An antibody against glutathione S-transferase omega-1, trial by trial

A tryptophan sits on a helix near the end of human glutathione S-transferase omega-1, in a patch that mixes oily side chains with charged ones. That patch, on the enzyme's C-terminal domain, is where our antibody variable fragment is modelled to sit. Nothing here is measured: every structure and outcome comes from computational prediction.

The target: DPYEKACQKMILELFSKVPSLVGSFIRSQNKEDYAGLKEEFRKEFTKLEEVLTNKKTTFFGGNSISMIDYLIWPWFERLEAMKLNECVDHTPKLKLWMAAMKEDPTVSALLTSEKDWQGFLELYL

The starting antibody: VH: QVQLQQSGPRLVRPSQTLSLTCAISGDSVTKRFVYWSWIRQSPSRGLEWLGRTLYLDDAENDYAVSVKSRITVNPDTSRNQFTLQLNSVTPEDTALYYCARSVPLLRSQPLEYWGQGTLVTVSS VL: QSALTQPASVSGSPGQSITISCTGTSSDSGGYNRVSWYQQHPDKAPKVLLYDVSNRPSGVSSRFSGSKSGNTASLTISGLQAEDQADYHCSSYTSKLGRVFGGGTKLTVL

Numbering runs sequentially along each chain, without a standard antibody scheme. At the start, heavy-chain Leu105 rests against that tryptophan, the target's Trp117, while heavy-chain Arg107 forms salt bridges with target Glu77 and Glu114. A script picks the mutations, and each trial is compared with the current lead, the best design so far.

Trial 1 changes heavy-chain valine 103 to methionine, light-chain tyrosine 51 to lysine and light-chain serine 54 to isoleucine. It underperforms in silico and is dropped. The methionine reaches target Leu121 and the isoleucine meets target Leu111, but the lysine loses the tyrosine's packing against target Glu114 and Gln118, including a hydrogen bond to the latter. The antibody also shifts, so the blame is hard to place.

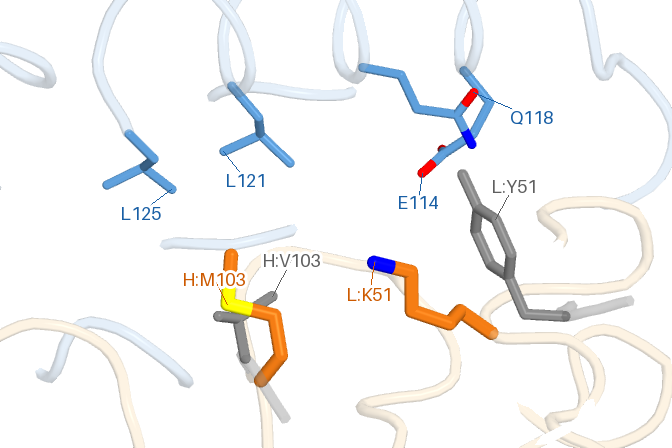
Heavy-chain valine 103 to methionine and light-chain tyrosine 51 to lysine, with old side chains gray, new ones orange, and target Glu114, Gln118, Leu121 and Leu125 blue. In every panel, a dashed line is a polar contact in that particular model; the text goes by what most predictions agree on, which may be fewer bonds.

Trial 2 takes heavy-chain alanine 59 to tryptophan, glutamate 60 to aspartate and proline 104 to valine. The set is predicted to be helpful and becomes the current lead. None of the new residues holds a steady contact, and the shorter aspartate gives up a salt bridge to target Lys83. The benefit may be indirect, since heavy-chain Arg107 gains a hydrogen bond to the backbone of target Leu110.

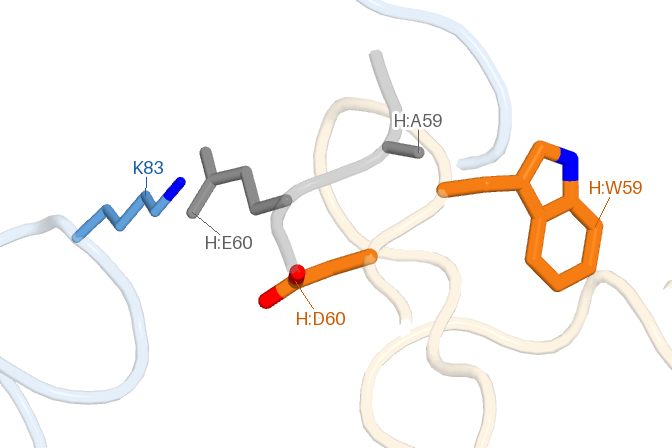
Heavy-chain glutamate 60 to aspartate and alanine 59 to tryptophan, shown with target Lys83.

In trial 3, heavy-chain valine 34 to tryptophan is computed to be neutral and is not kept. The large ring leans on target Leu125, which the valine only grazes. Heavy-chain Lys31 and Val103 lose their contact with that same leucine, suggesting an even trade.

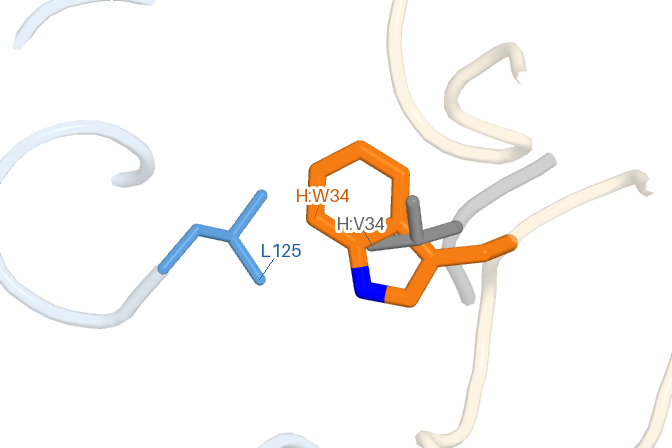
Heavy-chain valine 34 to tryptophan beside target Leu125.

Trial 4 combines heavy-chain threonine 30 to serine, heavy-chain aspartate 60 to glutamate and light-chain tyrosine 32 to arginine. It outperforms the current lead in silico and replaces it. Glutamate, one carbon longer than aspartate, restores the salt bridge to target Lys83, while the other two positions have little or no contact before or after. The bridge is a plausible cause, though it is not tested alone.

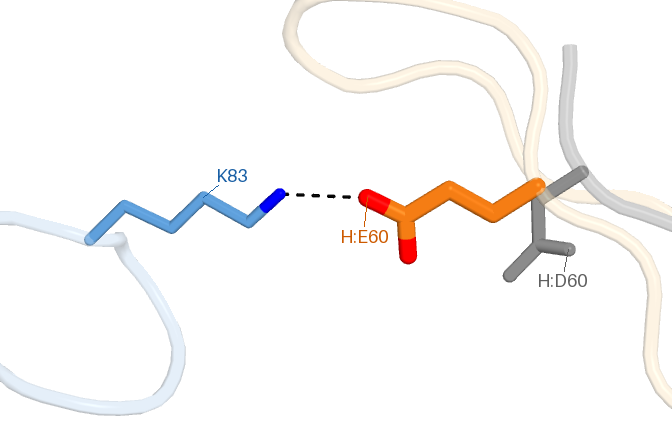
Heavy-chain aspartate 60 to glutamate beside target Lys83.

Trial 5 changes heavy-chain leucine 56 to glycine, valine 103 to phenylalanine and leucine 105 to phenylalanine. Together they are predicted to be harmless but no help, so the current lead stays. Heavy-chain Phe105 keeps the leucine's neighbors but loses a backbone hydrogen bond to target Trp117, and heavy-chain Phe103 lies against target Leu121 and Leu125. The glycine forfeits packing with target Lys83, so gains and losses may cancel.

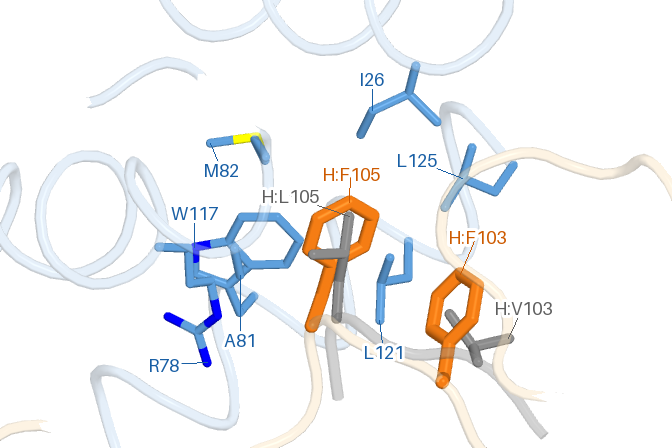
Heavy-chain leucine 105 and valine 103, each changed to phenylalanine, among target Ile26, Met82, Trp117, Leu121 and Leu125.

Trial 6, light-chain lysine 96 to serine, makes no real difference in silico and is left behind. Neither side chain settles against the target, which fits the result.

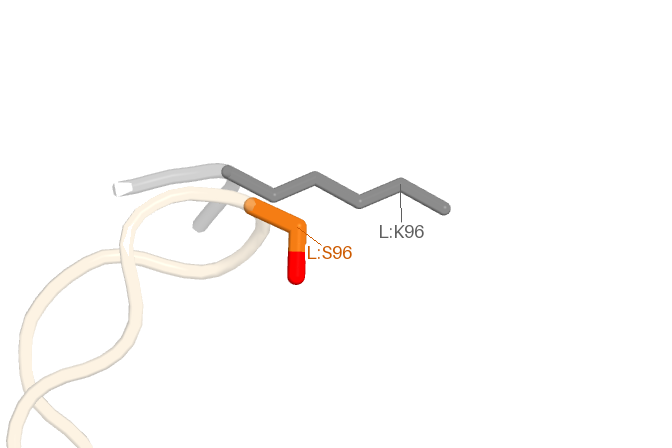
Light-chain lysine 96 to serine, with no target residue near enough to draw.

Trial 7 brings heavy-chain arginine 32 to valine, heavy-chain valine 103 to methionine and light-chain asparagine 55 to lysine. The combination is computed to be strongly unfavorable and is discarded. The antibody can no longer be placed reliably, so only the old contacts offer clues. Heavy-chain Arg32 packs against and hydrogen bonds to target Phe25 and Tyr34, using the backbone of the former. Valine lacks the reach and polar tip for that job, though the other mutations may contribute.

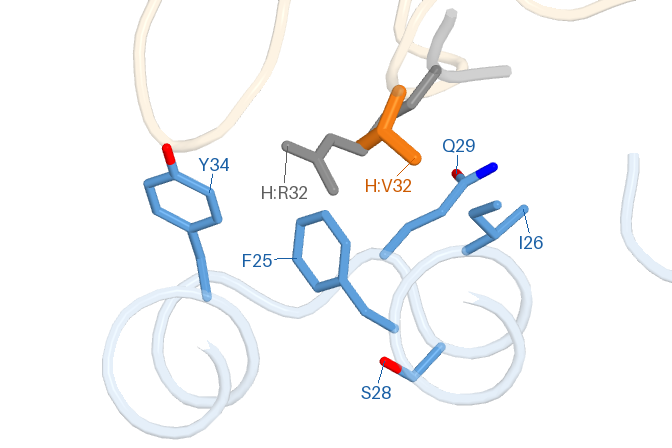
Heavy-chain arginine 32 to valine, with target Phe25, Ile26, Ser28, Gln29 and Tyr34.

In trial 8, light-chain aspartate 28 to phenylalanine is predicted to be harmless, with no gain to carry forward. Swapping an acid for an aromatic ring is drastic chemistry, but neither has a lasting contact with the target.

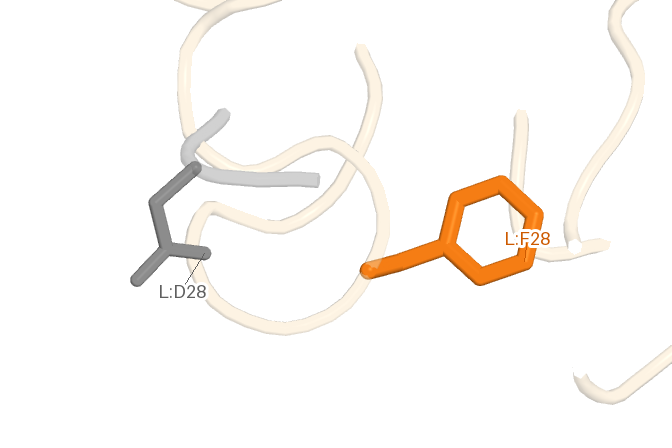
Light-chain aspartate 28 to phenylalanine, with the old antibody overlaid on the new pose and no target residue in range.

Trial 9 changes heavy-chain aspartate 58 to tyrosine, light-chain glycine 31 to tryptophan and light-chain asparagine 55 to glutamine. This set underperforms in silico and is not adopted. The tyrosine meets target Tyr34 and the glutamine hydrogen bonds to target Glu114, where the old residues only brush the surface. However, the antibody shifts and heavy-chain Arg32 loses its hold on target Tyr34, which may outweigh the additions.

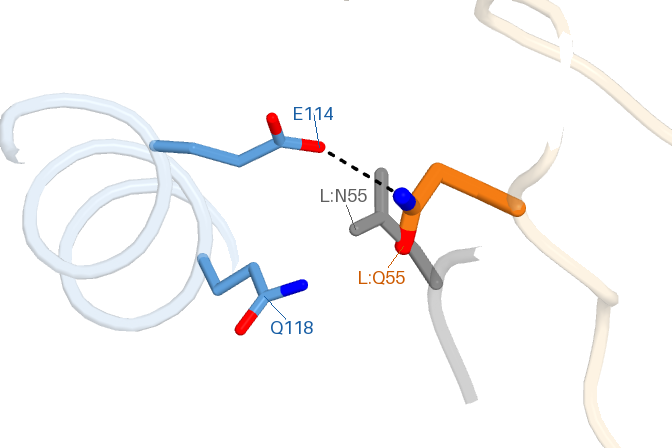
Light-chain asparagine 55 to glutamine near target Glu114 and Gln118.

Trial 10 makes light-chain glycine 31 to tryptophan alone. It is predicted to be harmful, and the glycine stays. Neither residue touches the target steadily, yet heavy-chain Arg107 loses hydrogen bonds to the backbone of target Leu110 and Thr112. Perhaps the bulk disturbs neighboring loops, which could also account for part of trial 9.

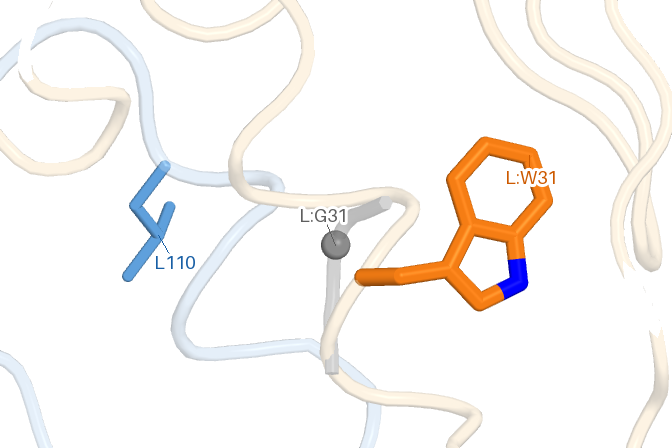
Light-chain glycine 31 to tryptophan near target Leu110.

Trial 11 takes heavy-chain aspartate 58 to arginine, valine 103 to leucine and arginine 107 to proline. The design underperforms by a wide margin in silico and is dropped. No dependable pose emerges. Losing heavy-chain Arg107 is the natural suspect, since proline cannot replace its salt bridges to target Glu77 and Glu114 and also constrains the loop's backbone.

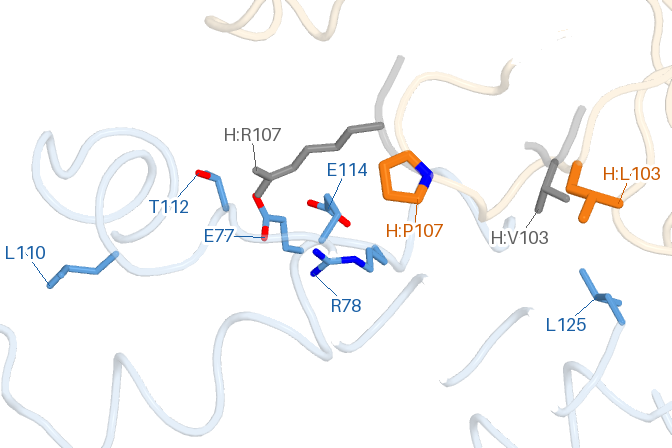
Heavy-chain arginine 107 to proline and valine 103 to leucine, with target Glu77, Arg78, Leu110, Thr112, Glu114 and Leu125.

Trial 12 combines heavy-chain arginine 32 to glutamine, heavy-chain leucine 105 to methionine and light-chain arginine 34 to isoleucine. It is predicted to be very harmful, and the current lead stands. The new pose is too uncertain to read. All three original residues engage the target, with light-chain Arg34 hydrogen bonding to the backbone of target Ala109 and Leu110, so no single loss can be blamed.

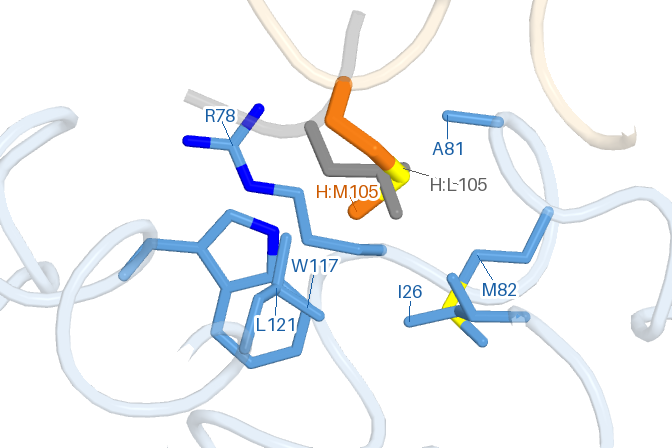
Heavy-chain leucine 105 to methionine among target Ile26, Arg78, Met82, Trp117 and Leu121.

In trial 13, heavy-chain leucine 105 to tryptophan is computed to be highly unfavorable and is rejected. The leucine nestles among target Ile26, Arg78, Met82, Trp117 and Leu121, whereas the tryptophan leaves the antibody without a trustworthy placement. Since phenylalanine is tolerated in trial 5, this largely hydrophobic pocket seems to have some spare room, but too little for a fused double ring.

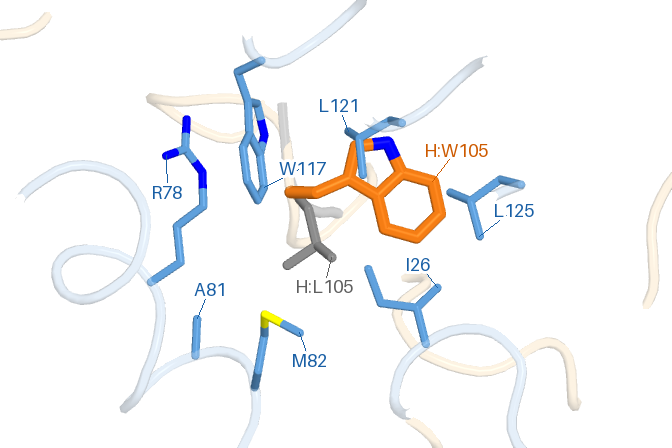
Heavy-chain leucine 105 to tryptophan among target Ile26, Arg78, Met82, Trp117, Leu121 and Leu125.

Trial 14 changes heavy-chain leucine 56 to valine, aspartate 58 to glutamate and arginine 107 to asparagine. It underperforms in silico and is set aside. The valine still meets target Lys83, and the glutamate loses only a glancing contact. The asparagine hydrogen bonds to target Arg78 and Glu114 but, being neutral, forms no salt bridges. Together with trial 11, this suggests that arginine's charge and reach matter here.

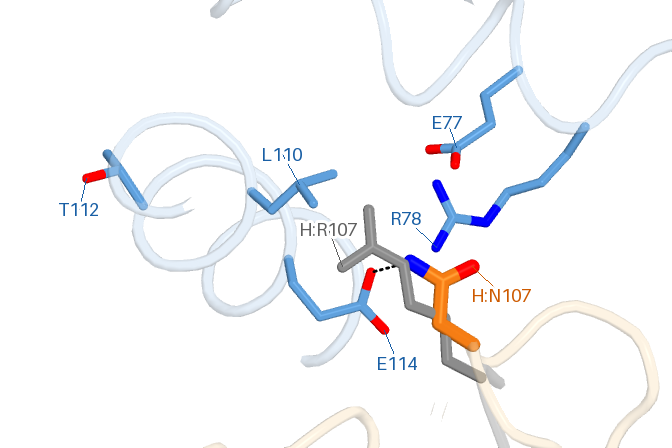
Heavy-chain arginine 107 to asparagine, with target Glu77, Arg78, Leu110, Thr112 and Glu114.

Trial 15 makes heavy-chain valine 103 to leucine alone. It is computed to be slightly favorable and becomes the current lead. An extra carbon turns a faint touch on target Leu125 into steady hydrophobic packing, a likely source of the small gain. This also points to the other mutations as the trouble in trial 11.

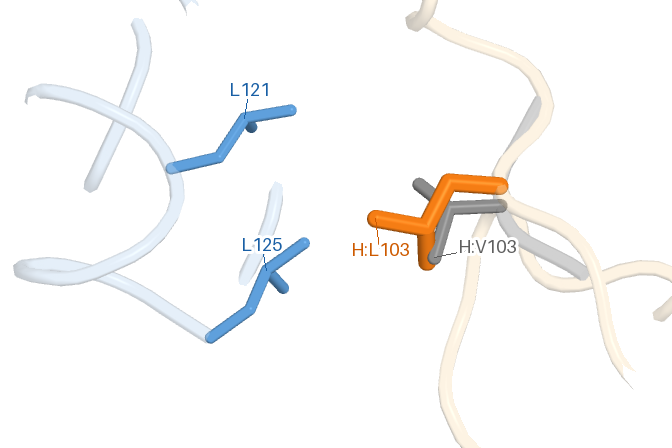
Heavy-chain valine 103 to leucine beside target Leu121 and Leu125.

That design is the best overall. It carries heavy-chain Ser30, Trp59, Leu103 and Val104 plus light-chain Arg32, and it far outperforms the start in silico, although confidence in its predicted interface is only moderate.

The final antibody: VH: QVQLQQSGPRLVRPSQTLSLTCAISGDSVSKRFVYWSWIRQSPSRGLEWLGRTLYLDDWENDYAVSVKSRITVNPDTSRNQFTLQLNSVTPEDTALYYCARSLVLLRSQPLEYWGQGTLVTVSS VL: QSALTQPASVSGSPGQSITISCTGTSSDSGGRNRVSWYQQHPDKAPKVLLYDVSNRPSGVSSRFSGSKSGNTASLTISGLQAEDQADYHCSSYTSKLGRVFGGGTKLTVL

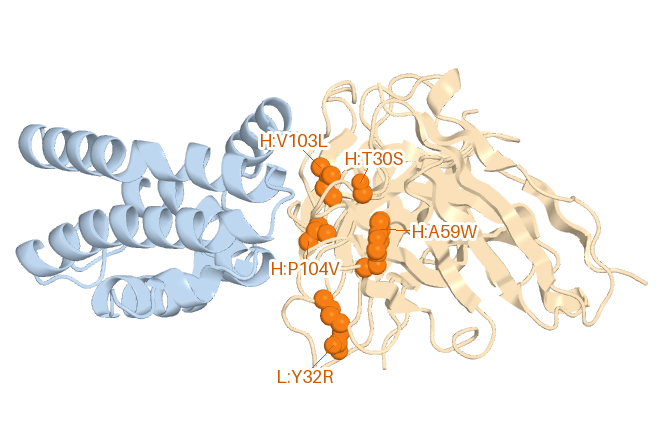
The final complex, with the target pale blue, the antibody pale orange and side chains that differ from the start as orange spheres.

The predictions favor an interface centered on the third heavy-chain binding loop. There, position 105 suits a leucine against target Ile26, Met82 and Trp117, and position 107 an arginine reaching target Glu77 and Glu114. Leucine at heavy-chain 103 adds a little against target Leu125. On less direct evidence, they also favor heavy-chain Arg32 at target Phe25 and Tyr34, heavy-chain Glu60 opposite target Lys83, and light-chain Arg34 and Tyr51 against target Leu110 and Glu114, respectively. Heavy-chain Phe33 covers target Phe25, Ile26 and Met82, but is never varied.

They disfavor tryptophan at heavy-chain 105 or light-chain 31, along with combinations that remove the contacting arginines. Extra bulk that gains a new contact at the cost of existing ones is not predicted to help.